Substitutions in a minibinder against a DUF2849 domain-containing protein

The target is a DUF2849 domain-containing protein from Alphaproteobacteria.

Target sequence: MKILTANRLTDGEAVWFSTDHRWIESIEGSEIAADKAAEERLEAIGKAALDNNQVVDVNLIDIQLVDGEIRPLRLREQIRAAGPSNRTDLGKQARPEVSRAA

Starting binder sequence: QKEKIKLRKIANKIFISLEKGLYDYIDAIEEAKKDANESEKKIIERLIRFIQLVLQGIRIIKKSFLAALQ

Predicted complex (target, then binder):
Amino acid sequence: MKILTANRLTDGEAVWFSTDHRWIESIEGSEIAADKAAEERLEAIGKAALDNNQVVDVNLIDIQLVDGEIRPLRLREQIRAAGPSNRTDLGKQARPEVSRAA
Amino acid sequence: QKEKIKLRKIANKIFISLEKGLYDYIDAIEEAKKDANESEKKIIERLIRFIQLVLQGIRIIKKSFLAALQ
């Protein structure tokens, strides 16, 4: 399974392509490609976003679902998705995988 | 404007290059973790936290720099 990620051109933030067809700052809600046709659609979306100067450094990355949550297979992408280590959301801070990857 | 976009692309490329060394360390750590014992895993976790802290600092600087280009 794969998802689409990039860096936003205007501020350099890590972003992921969502099921709402927006570039969001959270890996949660990413559109998941489970077959080749879906992967090719995400690749085309990434190329269009690159050509339209929305993002740079576009990558299609491998993920797995762990208890229904998206987890990148590569540690580098887990760390990239975790964000700042001192960020907390009082309603959602009880995710040990996110904390360890932060 | 074409010139502002070009400058932003250059700036992003610089920060991507800066971060690349840290991500290469992460890749090496991931490989080393495959053979790590429990003691070595604790050291690996500390290295990961250090790299995360440095990446956070780079993100702050990057965001400030790109905002200044507006």

All structures and binding effects described here come from computation, not measurement.

Variant Y23E has a far lower predicted affinity than the starting design, which is the first incumbent. In the binder's first helix, Y23 lies against target R76 and R80. Glutamate keeps only R76, and binder D27 loses its salt bridge to that arginine, although binder K20 gains one to target D57. A complementary charge appears to be a poor replacement for a broad ring that spans both arginines.

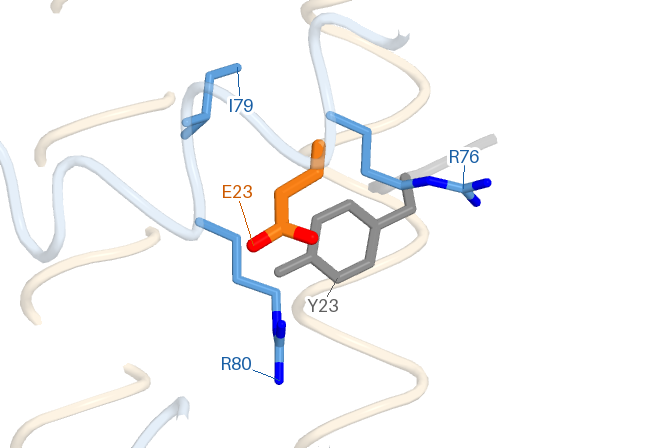
Y23E beside target R76, I79 and R80, with the old side chain in gray, the new one in orange and target residues in blue. Dashes in these pictures mark polar contacts in a single prediction; the discussion ignores those that don't recur across predictions.

For D27N, the prediction is a setback. One turn further along the first helix, D27 forms salt bridges with target R74 and R76. Asparagine is similar in size but neutral, and holds no stable contact with the target. Binder Y23 picks up target I79, which does not seem to offset the lost charge pairing.

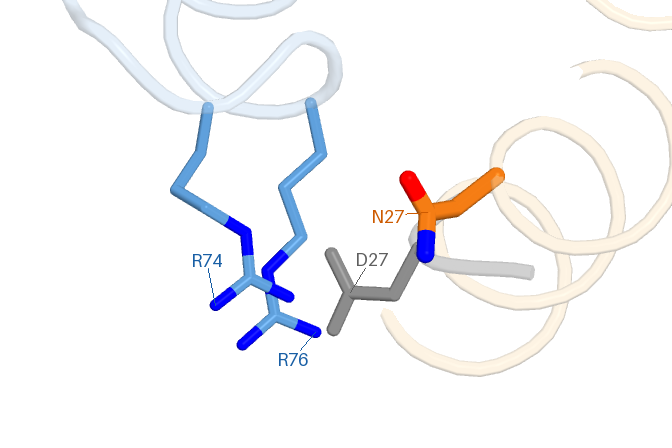
D27N with target R74 and R76.

Compared with the incumbent, the N12Y variant is predicted to bind far worse. N12, in the first helix, hydrogen-bonds to the backbone of target L9 and rests against V56. With tyrosine, the complex cannot be modelled reliably, so no new contacts can be described. The large ring may not fit where a small amide approaches the target's main chain.

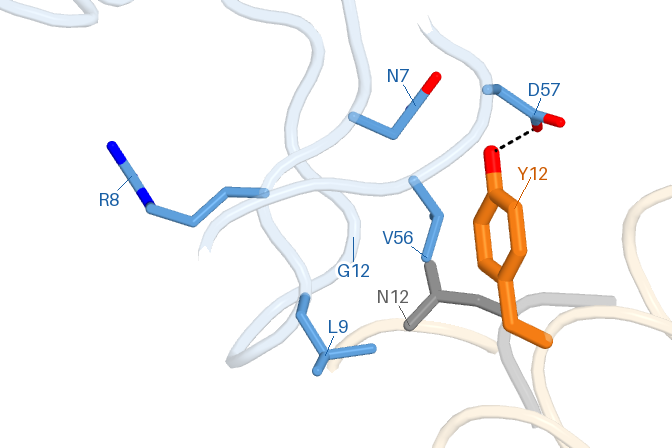
N12Y with target N7, R8, L9, G12, V56 and D57.

Modelled in complex with the target, Y23L appears to be a much weaker binder. Leucine touches target R76 and I79, and binder I16 gains target N7, but the tyrosine's contact with R80 is gone. Both glutamate and leucine give up R80, which suggests that the reach and flat aromatic face of tyrosine matter more than charge or hydrophobicity alone.

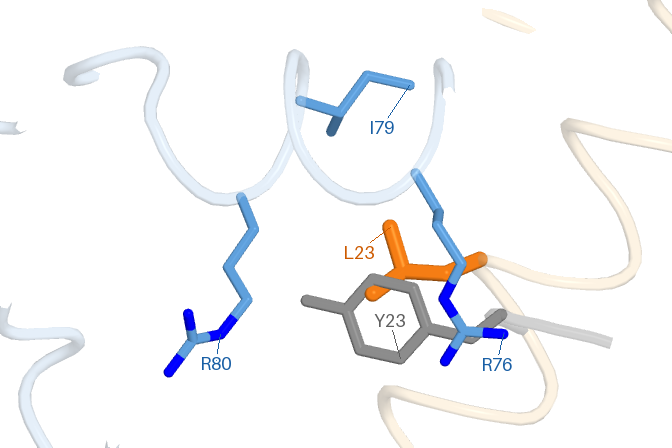
Y23L with target R76, I79 and R80.

On this prediction, R8H would make little difference to binding. Near the start of the first helix, R8 leans on target L9 and T10 and donates a hydrogen bond to the T10 backbone. Histidine keeps the packing without the bond, which therefore seems dispensable. The incumbent is retained.

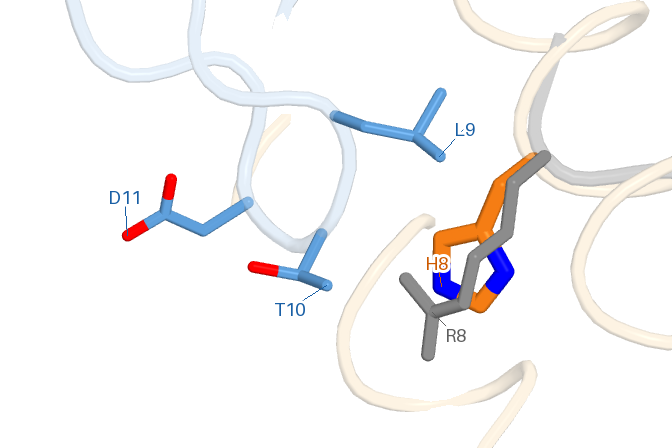
R8H with target L9, T10 and D11.

Variant I26V has a higher predicted affinity than the incumbent. I26, in the first helix, meets the hydrophobic pair L75 and I79 on a target helix. Valine keeps both and adds R76. Removing one carbon while preserving a branched, nonpolar side chain may let the helices settle together more closely. I26V is carried forward as the new incumbent.

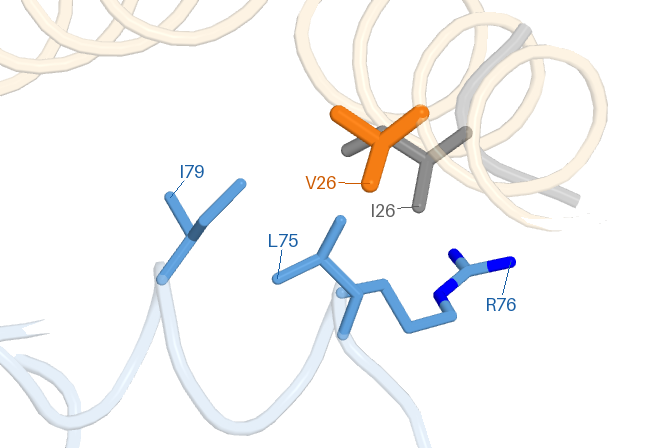
I26V with target L75, R76 and I79.

L55I amounts to a predicted setback. This position in the second helix only grazes target I79 with either side chain. Elsewhere, binder R59 and I60 gain target G83 and P84, while V26 loses target R76 and E30 loses its hydrogen bond to the target L75 backbone. Branching closer to the main chain may shift the binder's helices, an indirect effect of a residue that scarcely meets the target.

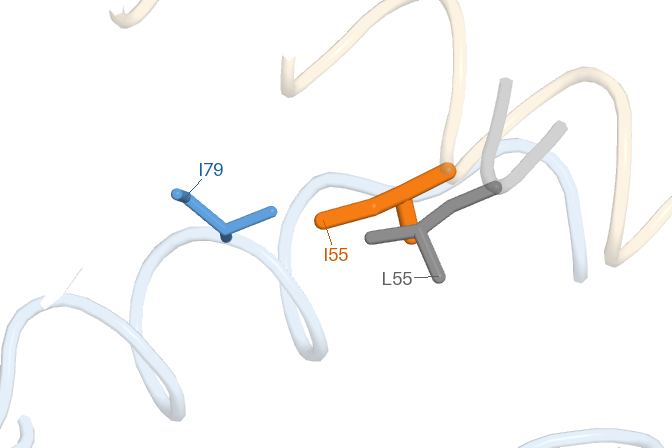
L55I with target I79.

Set against the incumbent, Q52I is judged to bind worse in the model. Glutamine and isoleucine at this second-helix position both contact target I79. However, binder I48 loses target L75, and E30 loses its bond to the L75 backbone. A hydrophobic partner for I79 looks reasonable, but the stiffer, branched side chain may disturb the neighbouring fit.

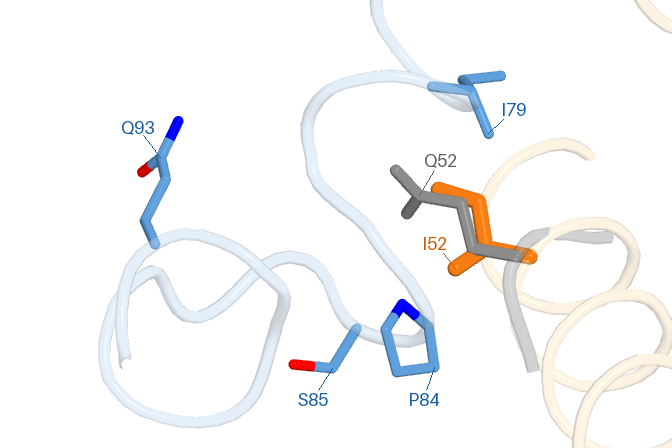
Q52I with target I79, P84, S85 and Q93.

The modelled E19K variant is seemingly a weaker binder. E19, in the first helix, has no persistent target contact. Lysine reaches the backbone of A102, the last residue of the target, while binder Y23 loses target R80 and I48 loses target L75. A hydrogen bond to a probably mobile chain end may be worth less than the packing surrendered.

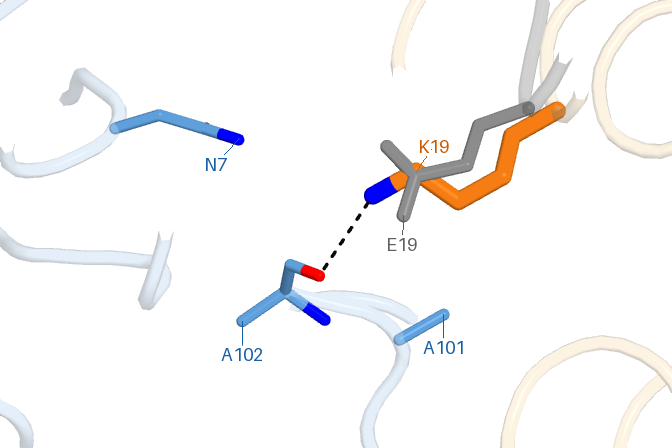
E19K with target N7, A101 and A102.

According to the prediction, R8M would strengthen binding. In the incumbent, R8 now simply lies against target L9 and T10, and methionine does likewise. Binder Q70 gains a hydrogen bond to the T10 backbone, while K63 loses target E13. Since histidine changed little, the benefit plausibly comes from a flexible, nonpolar chain fitting this loop and not merely from removing charge. R8M joins I26V in the incumbent.

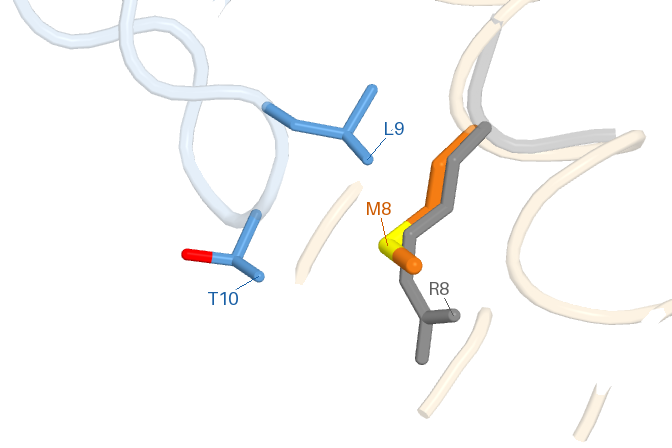
R8M with target L9 and T10.

Variant Q56A is similar to the incumbent in predicted affinity. In the second helix, Q56 only brushes target P84, whereas alanine sits against it. A methyl group appears sufficient beside the proline ring, and the amide seems to add little. The substitution is not kept.

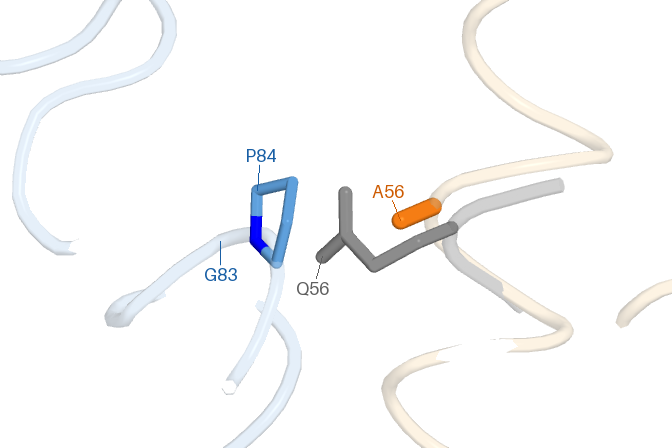
Q56A with target G83 and P84.

The computed result for E30F is a setback. In the first helix, E30 forms a salt bridge with target R74, hydrogen-bonds to the L75 backbone and also packs against L75. Phenylalanine preserves only the packing. Binder V26 also loses target R76, though K63 regains target E13. The ring cannot replace the carboxylate's polar interactions, which probably explains the decline.

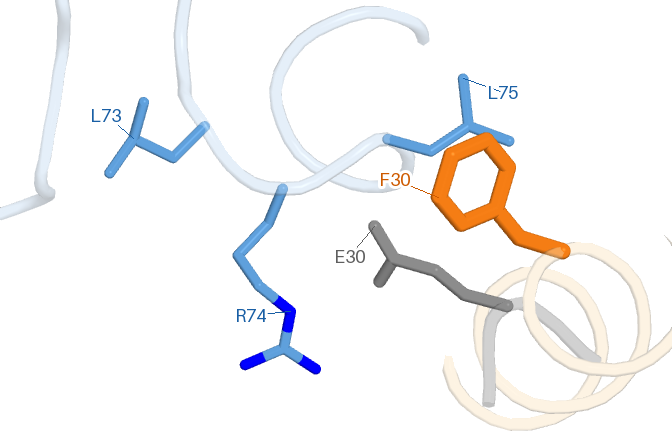
E30F with target L73, R74 and L75.

Relative to the incumbent, K62R is expected to bind worse. K62, in the second helix, lies against target G12 and hydrogen-bonds to its backbone. Arginine does both, and binder K63 gains target E13, so the contacts do not explain the result. The bulkier guanidinium group may simply suit this loop less well.

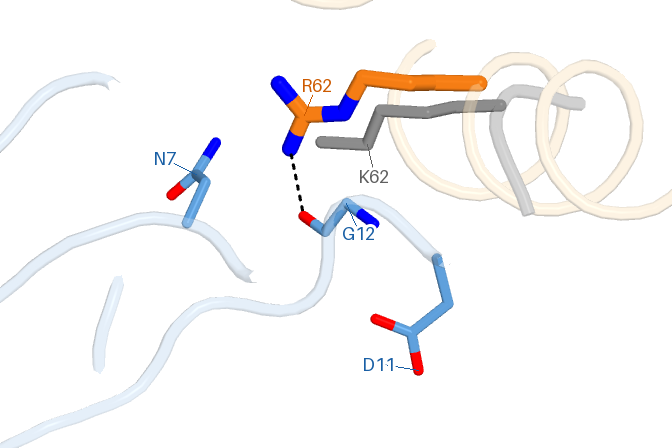
K62R with target N7, D11 and G12.

In the modelled complex, D27Q looks like a weaker binder. Glutamine gives up the salt bridges to target R74 and R76 and makes only glancing contact with L75 and R76. Binder V26 loses R76, E30 loses its bond to the L75 backbone, and K20 comes near the like-charged R76, though K63 gains target E13. Two neutral amides of different length now point to a need for negative charge here.

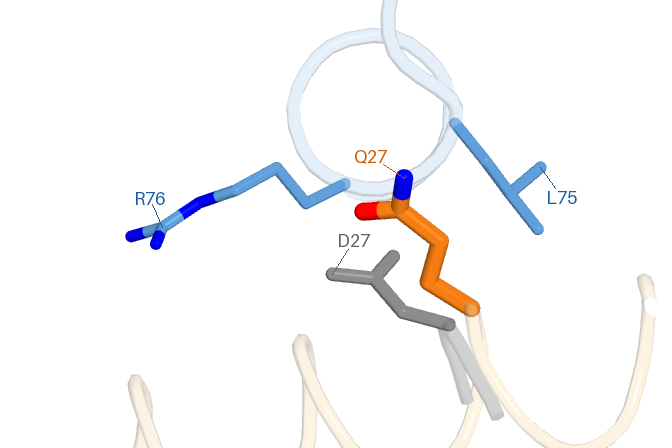
D27Q with target L75 and R76, the old binder being superimposed on the new pose.

On this prediction, K9V would leave binding about the same. In the first helix, K9 hydrogen-bonds to target N53. Valine instead nestles against target L9, and binder K63 gains target E13. The polar contact seems to be traded for nonpolar packing of similar value, and the incumbent stands.

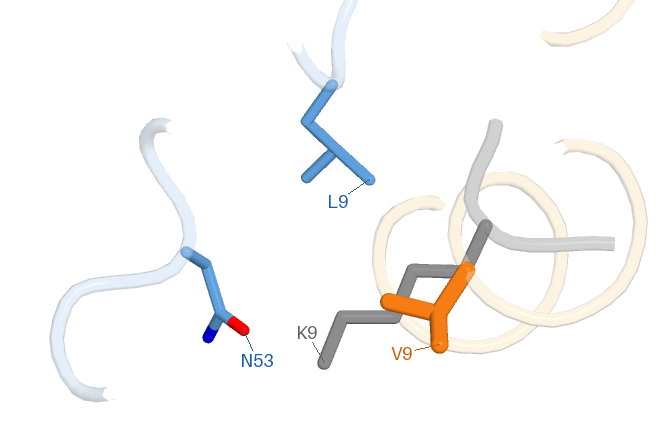
K9V with target L9 and N53.

Variant Y23H has a lower predicted affinity than the incumbent. Histidine keeps target R76 but not R80. Binder V26 loses target R76 and E30 its bond to the L75 backbone, while K63 gains target E13. A smaller aromatic ring thus shares the shortcoming of glutamate and leucine, consistent with tyrosine's length being needed to span both arginines.

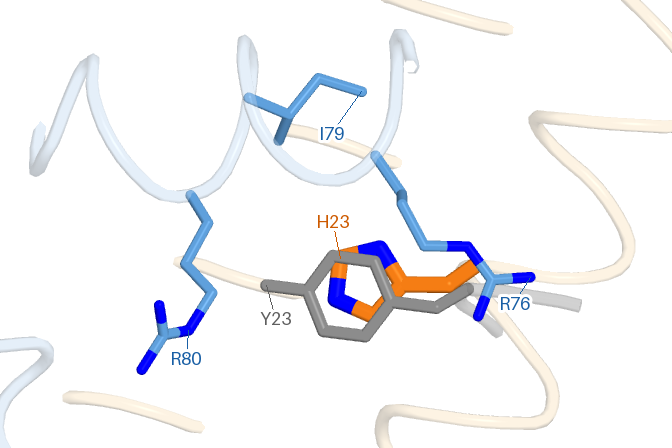
Y23H with target R76, I79 and R80.

I48V comes out as a neutral change in the prediction. I48, in the second helix, rests on target L75, while the shorter valine only skims L75 and I79. This position probably lies at the rim of the hydrophobic patch, where one carbon matters little. Isoleucine is retained.

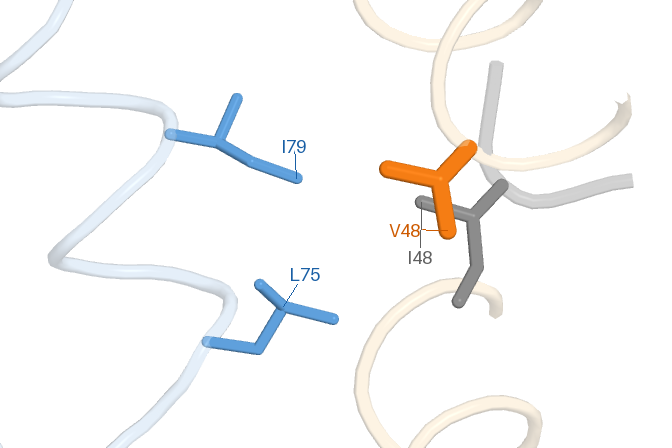
I48V with target L75 and I79.

Compared with the incumbent, K62I is predicted to bind worse. Isoleucine has no side-chain donor for the backbone of target G12 and makes no lasting target contact. Together with the arginine variant, this suggests that the site prefers both a hydrogen-bond donor and the slender shape of lysine.

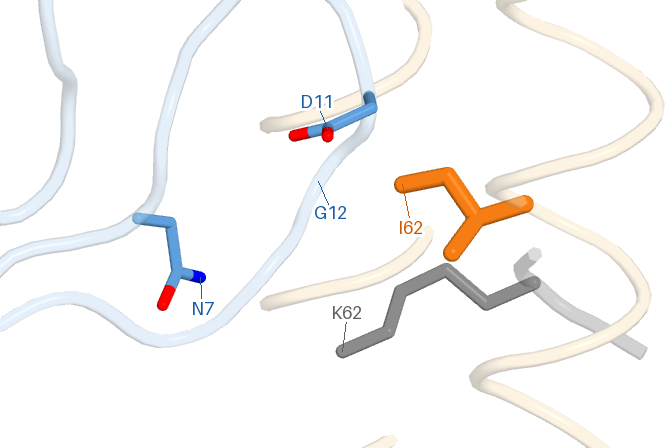
K62I with target N7, D11 and G12.

The best design overall carries I26V and R8M. It is predicted to bind far better than the starting design, and its interface is modelled with confidence.

Final binder sequence: QKEKIKLMKIANKIFISLEKGLYDYVDAIEEAKKDANESEKKIIERLIRFIQLVLQGIRIIKKSFLAALQ

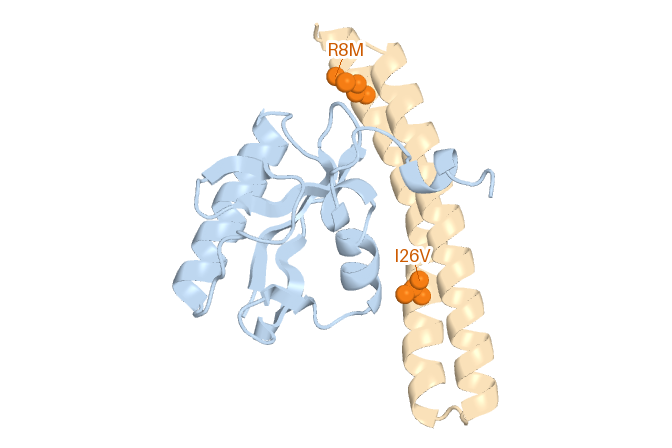
The whole final complex, with the target in pale blue, the binder in pale orange and the side chains that differ from the start as orange spheres.

The predictions favor a binder that engages two regions of this target. At the first, from target R74 to R80, they favor tyrosine at binder position 23 across R76 and R80, a compact valine at 26 against L75 and I79, and acids at 27 and 30 to pair with R74 and R76. At the second, around target L9 to G12, they favor methionine at binder position 8, the small amide of asparagine at 12 and lysine at 62, the last two bonding to the target's backbone. Binder positions 9, 48 and 56 tolerate the smaller nonpolar residues tried.

The same predictions argue against shortening Y23, neutralizing D27 or E30, placing a large ring at 12, exchanging K62 for arginine or isoleucine, putting lysine at 19, or introducing isoleucine at 52 or 55. Several unfavorable variants gain a contact while loosening the binder's hold around target L75 and R76, so that arrangement appears worth preserving ahead of new contacts at the periphery.